The starting design is a 73-residue minibinder set against an acyl carrier protein from Streptomyces.

Target sequence: MEELRLLPEHERRELVETLVVEEFRSALFMTPQDEFPLDTGFLDMGLTSLRLSEVKLSLEKKLECEISTAALFGHPTAGQLIDHLCA

Starting binder sequence: SRKRRAIEAAKRAMLREDPSLKPAAKRVRRKLEAAESDNIDDKLFDIEDVLNEVPGVPKSGIMAAVARALQNV

Modelled complex:
């Protein structure tokens, strides 16, 4: 959050998207051949609650911002979460 | 009584999304009543855990509705 506001908006979004997608791909054990669906709900892709909490903590650390659990569940697709984080 | 309002709000949100969730809503009530924490984060994960036991429901949509309801308690 601190350094991200210095970037042009499109560069900030690209960084956030890359981090979000990478974290969820890792948590879902996706291979390089798997395309990540930006519009499918995390919980409907087989993500466990433990894995979801780990993604939350990892993203908070990498983005240096707080992501409430309510915000995470309220933005249940990667696209929605990215939009929320870039707003 | 904030705990009781949160349990009722979660139950109402679940049943509004899918009335067949009545047995799951009963399990949610029991789980939240037994919980020592009044933290919204813990409640949301407890509810999600119950939903993981229910086959074939749209968990993401249900949890989004529940999260919205609990923020208003």
């Amino acid at each position: 959050m601190e350094e991200l506001r210095l970037l042009p908006e499109h560069e900030r979004r690209e960084l956030v998207e890359t981090l979000v997608v990478e974290e969820f791909r890792s948590a879902l054990f996706m291979t390089p051949q798997d395309e990540f669906p930006l519009d499918t709900g995390f919980l409907d892709m087989g993500l466990t609650s433990l894995r979801l909490s780990e993604v939350k903590l990892s993203l908070e650390k990498k983005l240096e911002c707080e992501i409430s659990t309510a915000a995470l569940f309220g933005h249940p697709t990667a696209g929605q979460l990215i939009d929320h984080l870039c707003a | 009584s904030r705990k009781r309002r949160a349990i009722e709000a979660a139950k109402r949100a679940m049943l509004r999304e899918d009335p067949s969730l009545k047995p799951a809503a009963k399990r949610v009530r029991r789980k939240l009543e037994a919980a020592e924490s009044d933290n919204i984060d813990d409640k949301l994960f407890d509810i999600e855990d119950v939903l993981n036991e229910v086959p074939g429901v749209p968990k993401s949509g249900i949890m989004a509705a529940v999260a919205r309801a609990l923020q208003n308690v």

All structures are computed, and every change in binding reflects how a prediction model rates the interface, with nothing measured.

The binder meets the target through helices 3 and 4. Helix 3 lies across target S49, L52, S53, T69, A70 and F73, which are all in helices. Helix 4 reaches target loop residues G41, L43, D44 and P76, as well as A70 and F73. Each candidate carries one or more swaps in the binder and is compared with the reference, the best design up to that point.

## Candidate 1: D49S and S60Y

Together, D49S in helix 3 and S60Y in helix 4 are predicted to be harmful. In the reference, binder D49 hydrogen-bonds to target S49, while binder S60 nestles against target G41 and P76 and hydrogen-bonds to L43 and D44. The candidate has no reliable pose. A lost hydrogen bond or a bulky tyrosine crowding the loop could each be responsible.

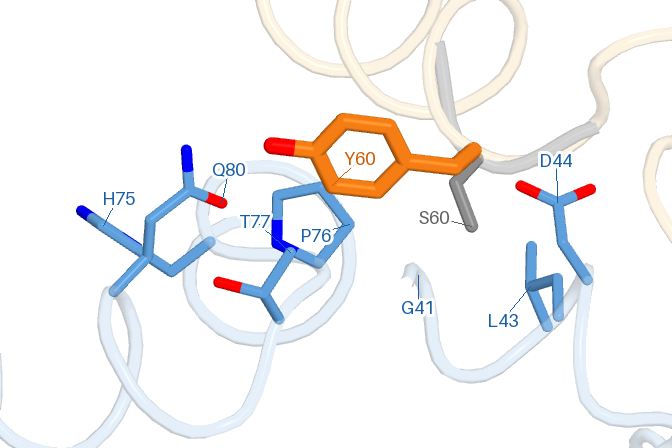
Binder S60Y, laid onto the reference pose near target G41, L43, D44 and P76, with the old side chain gray, the new one orange and target residues blue. In every panel, a dashed line is a polar contact in that particular model; the text counts only contacts that most of the models share.

## Candidate 2: F45Y and K59W

The pairing of F45Y in helix 3 with K59W in helix 4 scores below the reference. Binder F45 rests on target S49, L52, S53, T69 and F73, and binder K59 lies along target L43 with a backbone hydrogen bond to D44. The new contacts are too uncertain to describe. Either the added hydroxyl or the large indole may fit poorly.

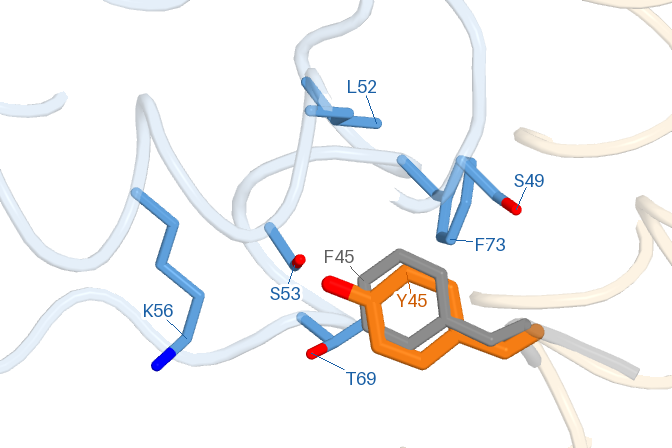
Binder F45Y beside target S49, L52, S53, T69 and F73.

## Candidate 3: M63K

M63K, in helix 4, is predicted to weaken binding greatly. The methionine lies against target L43 and F73, whereas the lysine variant cannot be placed with confidence. Lysine is similarly long and flexible, but its charge is probably costly against these nonpolar side chains.

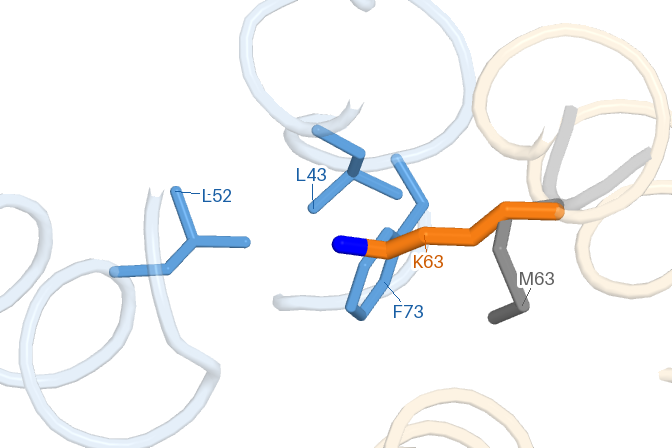
Binder M63K, laid onto the reference pose near target L43, L52 and F73.

## Candidate 4: M63F

M63F is computed to be unfavorable. Phenylalanine keeps the position hydrophobic, yet no dependable pose emerges. A rigid ring may be unable to settle against target L43 and F73 as the flexible methionine does.

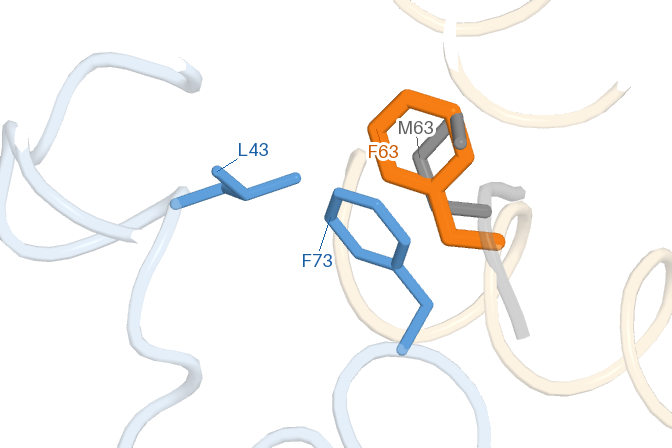
Binder M63F with target L43 and F73.

## Candidate 5: D41L

With D41L in helix 3, the candidate scores below the reference. The aspartate touches target T69 and hydrogen-bonds to it. A leucine side chain cannot form that bond, which may explain the decline, although the candidate's own placement is uncertain.

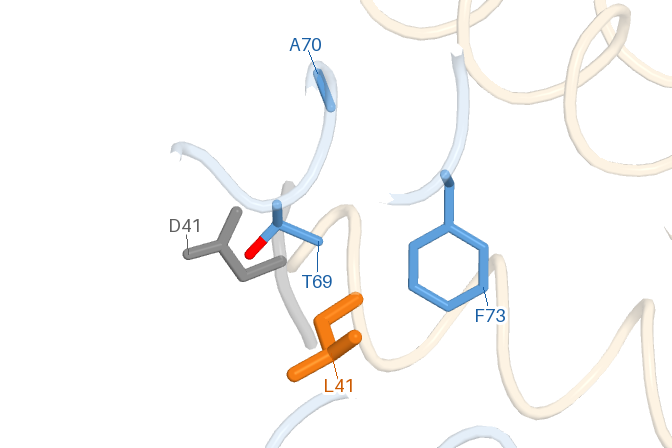
Binder D41L near target T69, A70 and F73.

## Candidate 6: I40A

I40A, also in helix 3, is predicted to be harmless but brings no gain, so it is not kept. The isoleucine only grazes target A70, and the alanine has no lasting contact with the target. This side chain appears to add little to the interface.

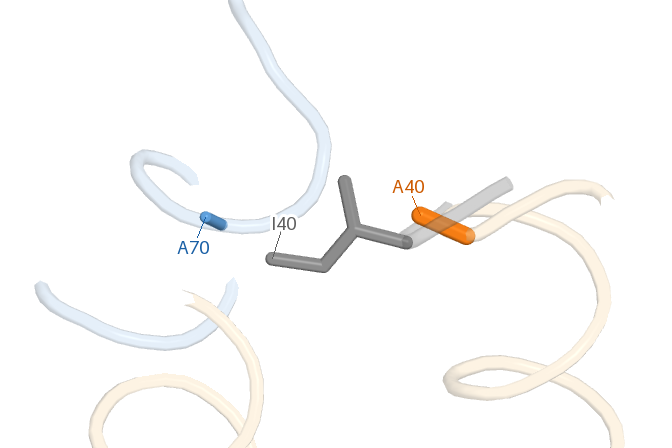
Binder I40A next to target A70.

## Candidate 7: E48D

The helix 3 swap E48D scores about level with the reference, which stays in place. The glutamate lies against target L43, S49 and F73 and hydrogen-bonds to S49. The shorter aspartate retains only the F73 contact. Since this costs little, the glutamate's other contacts may be worth little when they come with a negative charge.

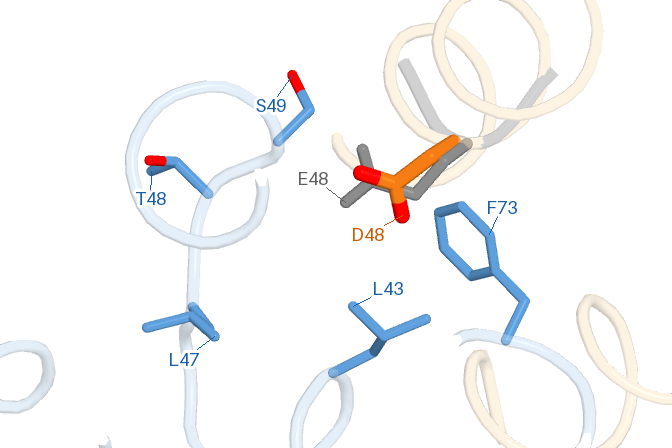
Binder E48D among target L43, S49 and F73.

## Candidate 8: M63S

M63S is computed to be strongly unfavorable. The model finds no convincing pose, and a small, polar serine would probably leave target L43 and F73 uncovered. Taken with the lysine and phenylalanine results, this suggests that binder position 63 needs nonpolar bulk of a suitable shape.

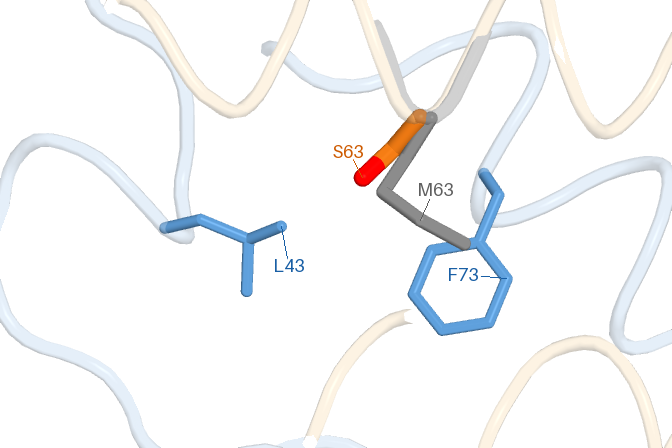
Binder M63S with target L43 and F73.

## Candidate 9: L44V

L44V, in helix 3, is predicted to weaken binding. Binder L44 spans target T69, A70 and F73, but the valine variant's position is unresolved. Valine is shorter and less suited to helices, so either lost reach or a less stable helix could contribute.

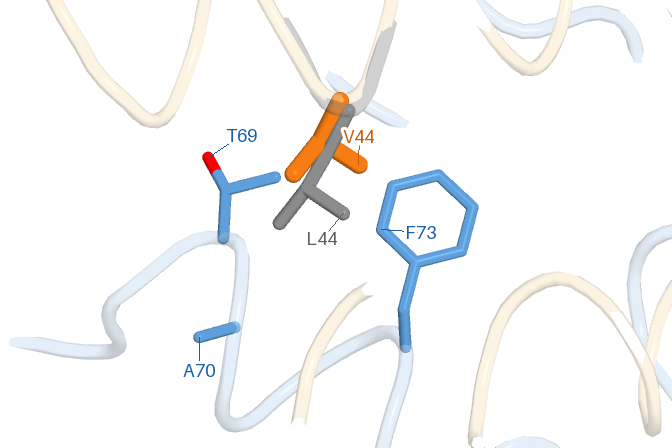
Binder L44V facing target T69, A70 and F73.

## Candidate 10: E48Q

E48Q scores far above the reference and takes its place. Glutamine stays against target S49 and F73, gives up the L43 contact, and trades the hydrogen bond to S49 for one to the backbone of target L47. Unlike a carboxylate, its amide is neutral and can donate a hydrogen bond. Removing the charge beside a partly nonpolar surface and engaging the backbone plausibly both help.

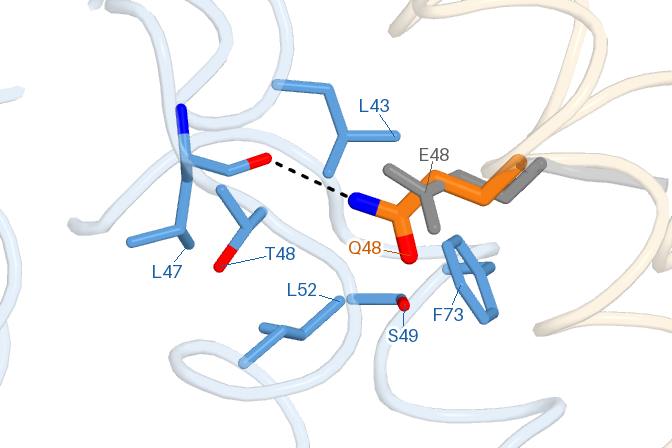
Binder E48Q among target L43, L47, S49 and F73.

## Candidate 11: K11R and P58R

K11R in helix 1 and P58R in the loop before helix 4 are together computed to be neutral, and the E48Q design remains the reference. Neither lysine nor arginine at binder position 11 holds a contact with the target. At position 58, arginine merely brushes target D44, as proline does, despite the opposite charges.

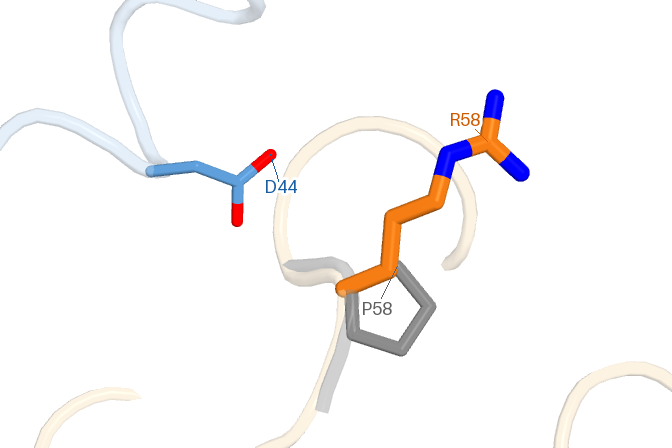
Binder P58R near target D44.

## Candidate 12: Q48L and S60Q

Combining Q48L with S60Q is predicted to be very harmful. Leucine touches target L43, S49 and F73 but lacks the hydrogen bond to the L47 backbone. Binder Q60 keeps the P76 contact and its backbone hydrogen bond to target D44, while losing the G41 contact, the bond to the L43 backbone and the side-chain bond to D44. A new salt bridge from binder K59 to target D44 evidently does not compensate. Both swaps remove hydrogen bonds, so neither can be singled out.

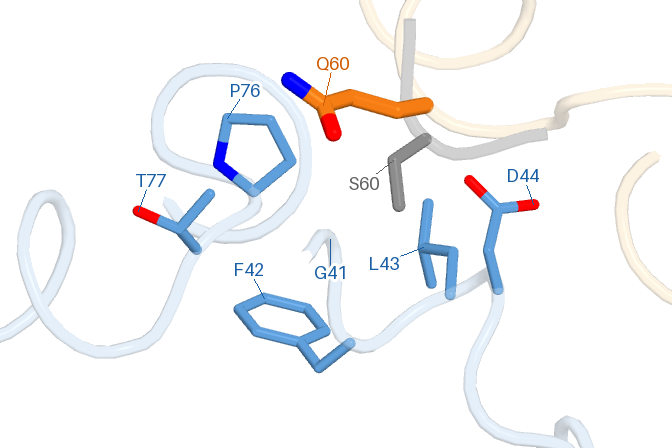
Binder S60Q against target G41, L43, D44 and P76.

## Candidate 13: P58R

On its own, P58R leaves predicted binding essentially unchanged and is not adopted. Arginine again makes only glancing contact with target D44. Read alongside candidate 11, this implies that K11R also has little effect.

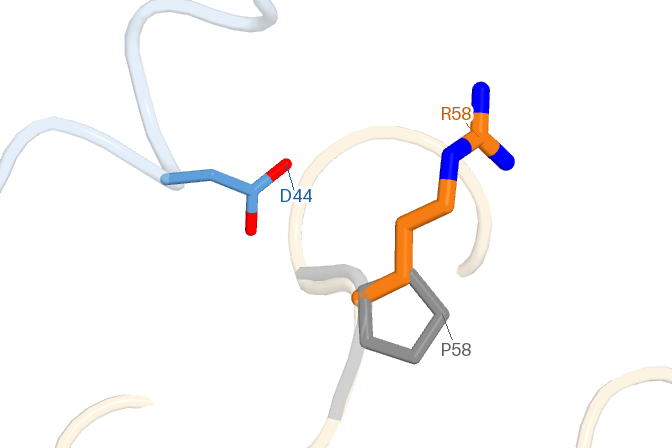
Binder P58R beside target D44.

## Candidate 14: K11R and Q48F

K11R with Q48F is predicted to strengthen binding, and both swaps pass into the new reference. Binder R11 still has no stable target contact. The phenylalanine loses the glutamine's hydrogen bond but covers target L43 and L52 as well as S49 and F73. Binder N52 now hydrogen-bonds to the target L47 backbone instead, and binder K59 and A64 gain contacts with target D44 and P76, respectively. Because K11R appears neutral in the earlier comparison, the gain probably comes from the ring filling this nonpolar patch.

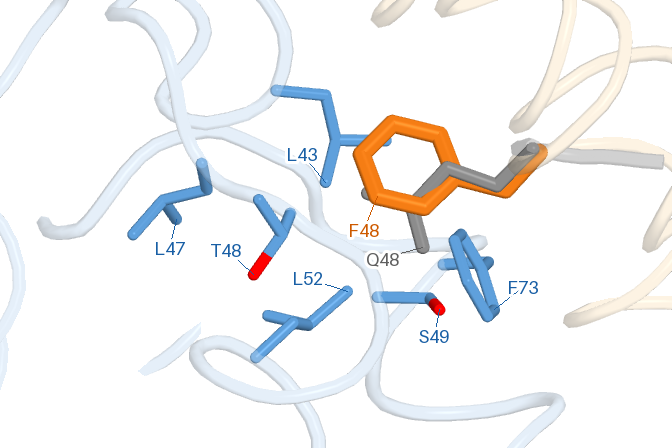
Binder Q48F among target L43, L47, S49, L52 and F73.

## Candidate 15: F48I

F48I scores far below the reference. Isoleucine reaches target L43 and F73 but not S49 or L52. The losses spread, as binder F45 parts from target L52 and F73, and binder N52 loses its bond to the target L47 backbone. Hydrophobicity alone seems insufficient here, and the broad, flat ring may also help seat its neighbors.

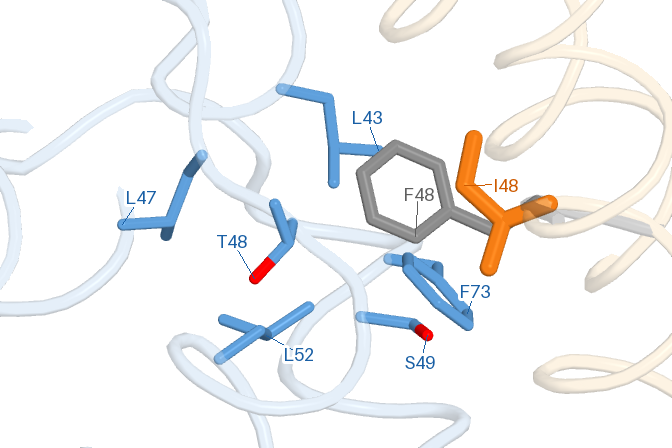
Binder F48I with target L43, S49, L52 and F73.

## Candidate 16: F48L and P58T

The swaps F48L and P58T are jointly computed to be highly unfavorable. Leucine retains only target L43 and F73, while threonine, like proline, just skims target D44. Binder N52 and S60 lose their hydrogen bonds to the backbone of target L47 and L43, respectively, and binder K59 no longer rests against D44. The resemblance to F48I points toward the lost ring, though an effect of P58T on the loop cannot be excluded.

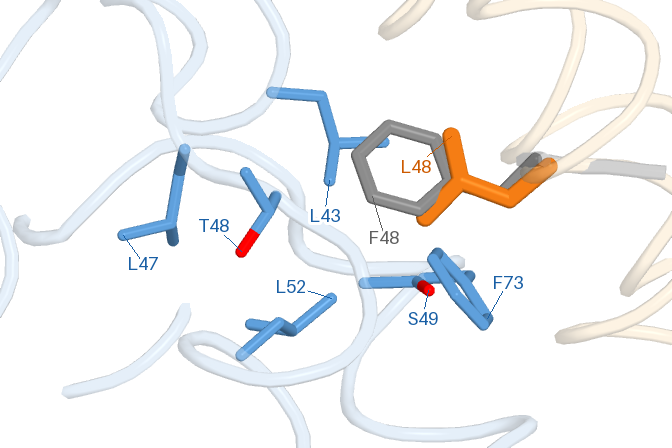
Binder F48L with target L43, S49, L52 and F73.

## Candidate 17: A64S

A64S, in helix 4, makes no appreciable difference to predicted binding, so alanine stays. Both residues sit against target P76. The added hydroxyl appears to be tolerated without finding a useful partner.

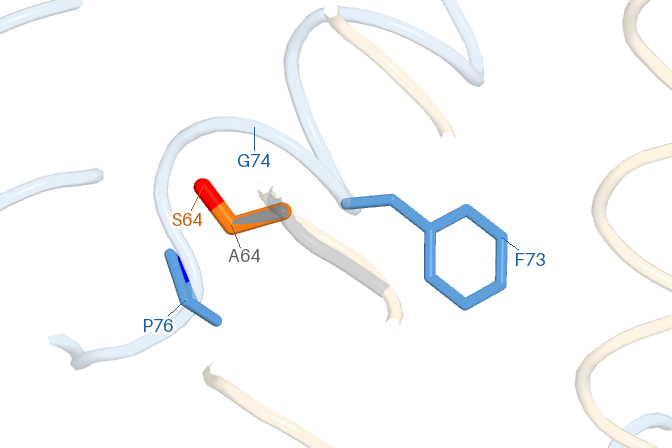
Binder A64S near target F73, G74 and P76.

## Candidate 18: F48L and S60Q

F48L together with S60Q is predicted to weaken binding sharply. Leucine contacts target L43 and S49 but misses L52 and F73. Binder Q60 again loses the serine's contact with target G41, its bond to the L43 backbone and its side-chain bond to D44. Binder A64 also separates from target P76. Both helices seem less well seated, and each swap's share is unknown.

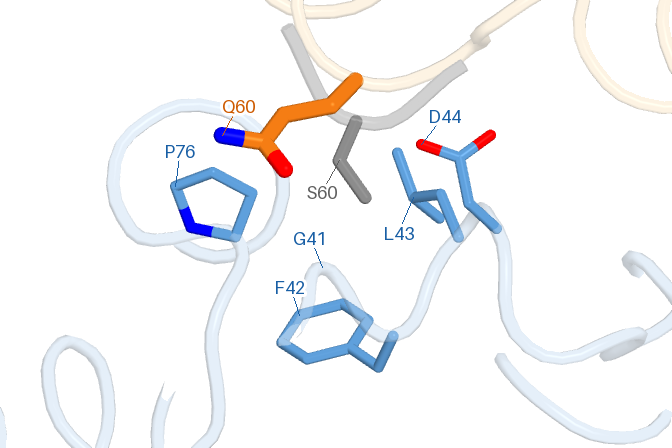
Binder S60Q beside target G41, L43, D44 and P76.

## The final design

The best design overall is candidate 14, which differs from the start by K11R and E48F. It scores far above the starting design, and its predicted interface is confident.

Final binder sequence: SRKRRAIEAARRAMLREDPSLKPAAKRVRRKLEAAESDNIDDKLFDIFDVLNEVPGVPKSGIMAAVARALQNV

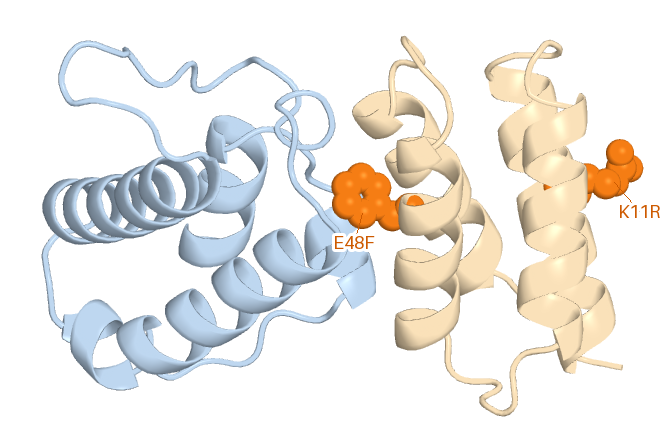
The whole final complex, with the target pale blue, the binder pale orange and the side chains that differ from the start shown as orange spheres.

## What the predictions favor

The predictions favor close nonpolar coverage of target L43, L52 and F73, supplied by binder L44, F45, F48 and M63. Position 48 does best with phenylalanine. Glutamine, which can bond to the target backbone, also outperforms the acidic residues, while isoleucine and every candidate carrying leucine there fare badly. Position 63 favors flexible methionine over charged, small polar or aromatic replacements, and position 44 favors leucine over valine.

Around this core, the favored design keeps hydrogen bonds from binder D41 to target T69, binder D49 to target S49, binder N52 to the target L47 backbone, and binder K59 and S60 to the target loop at L43 and D44. A small serine appears to suit position 60, although larger residues there, like the changes at 45, 49 and 59, are tested only in pairs. Binder positions 11, 40, 58 and 64 tolerate modest or peripheral swaps with no predicted gain. The changes to avoid are those that put charge on the nonpolar patch, shrink the side chains covering it, or remove the surrounding hydrogen bonds without replacing them.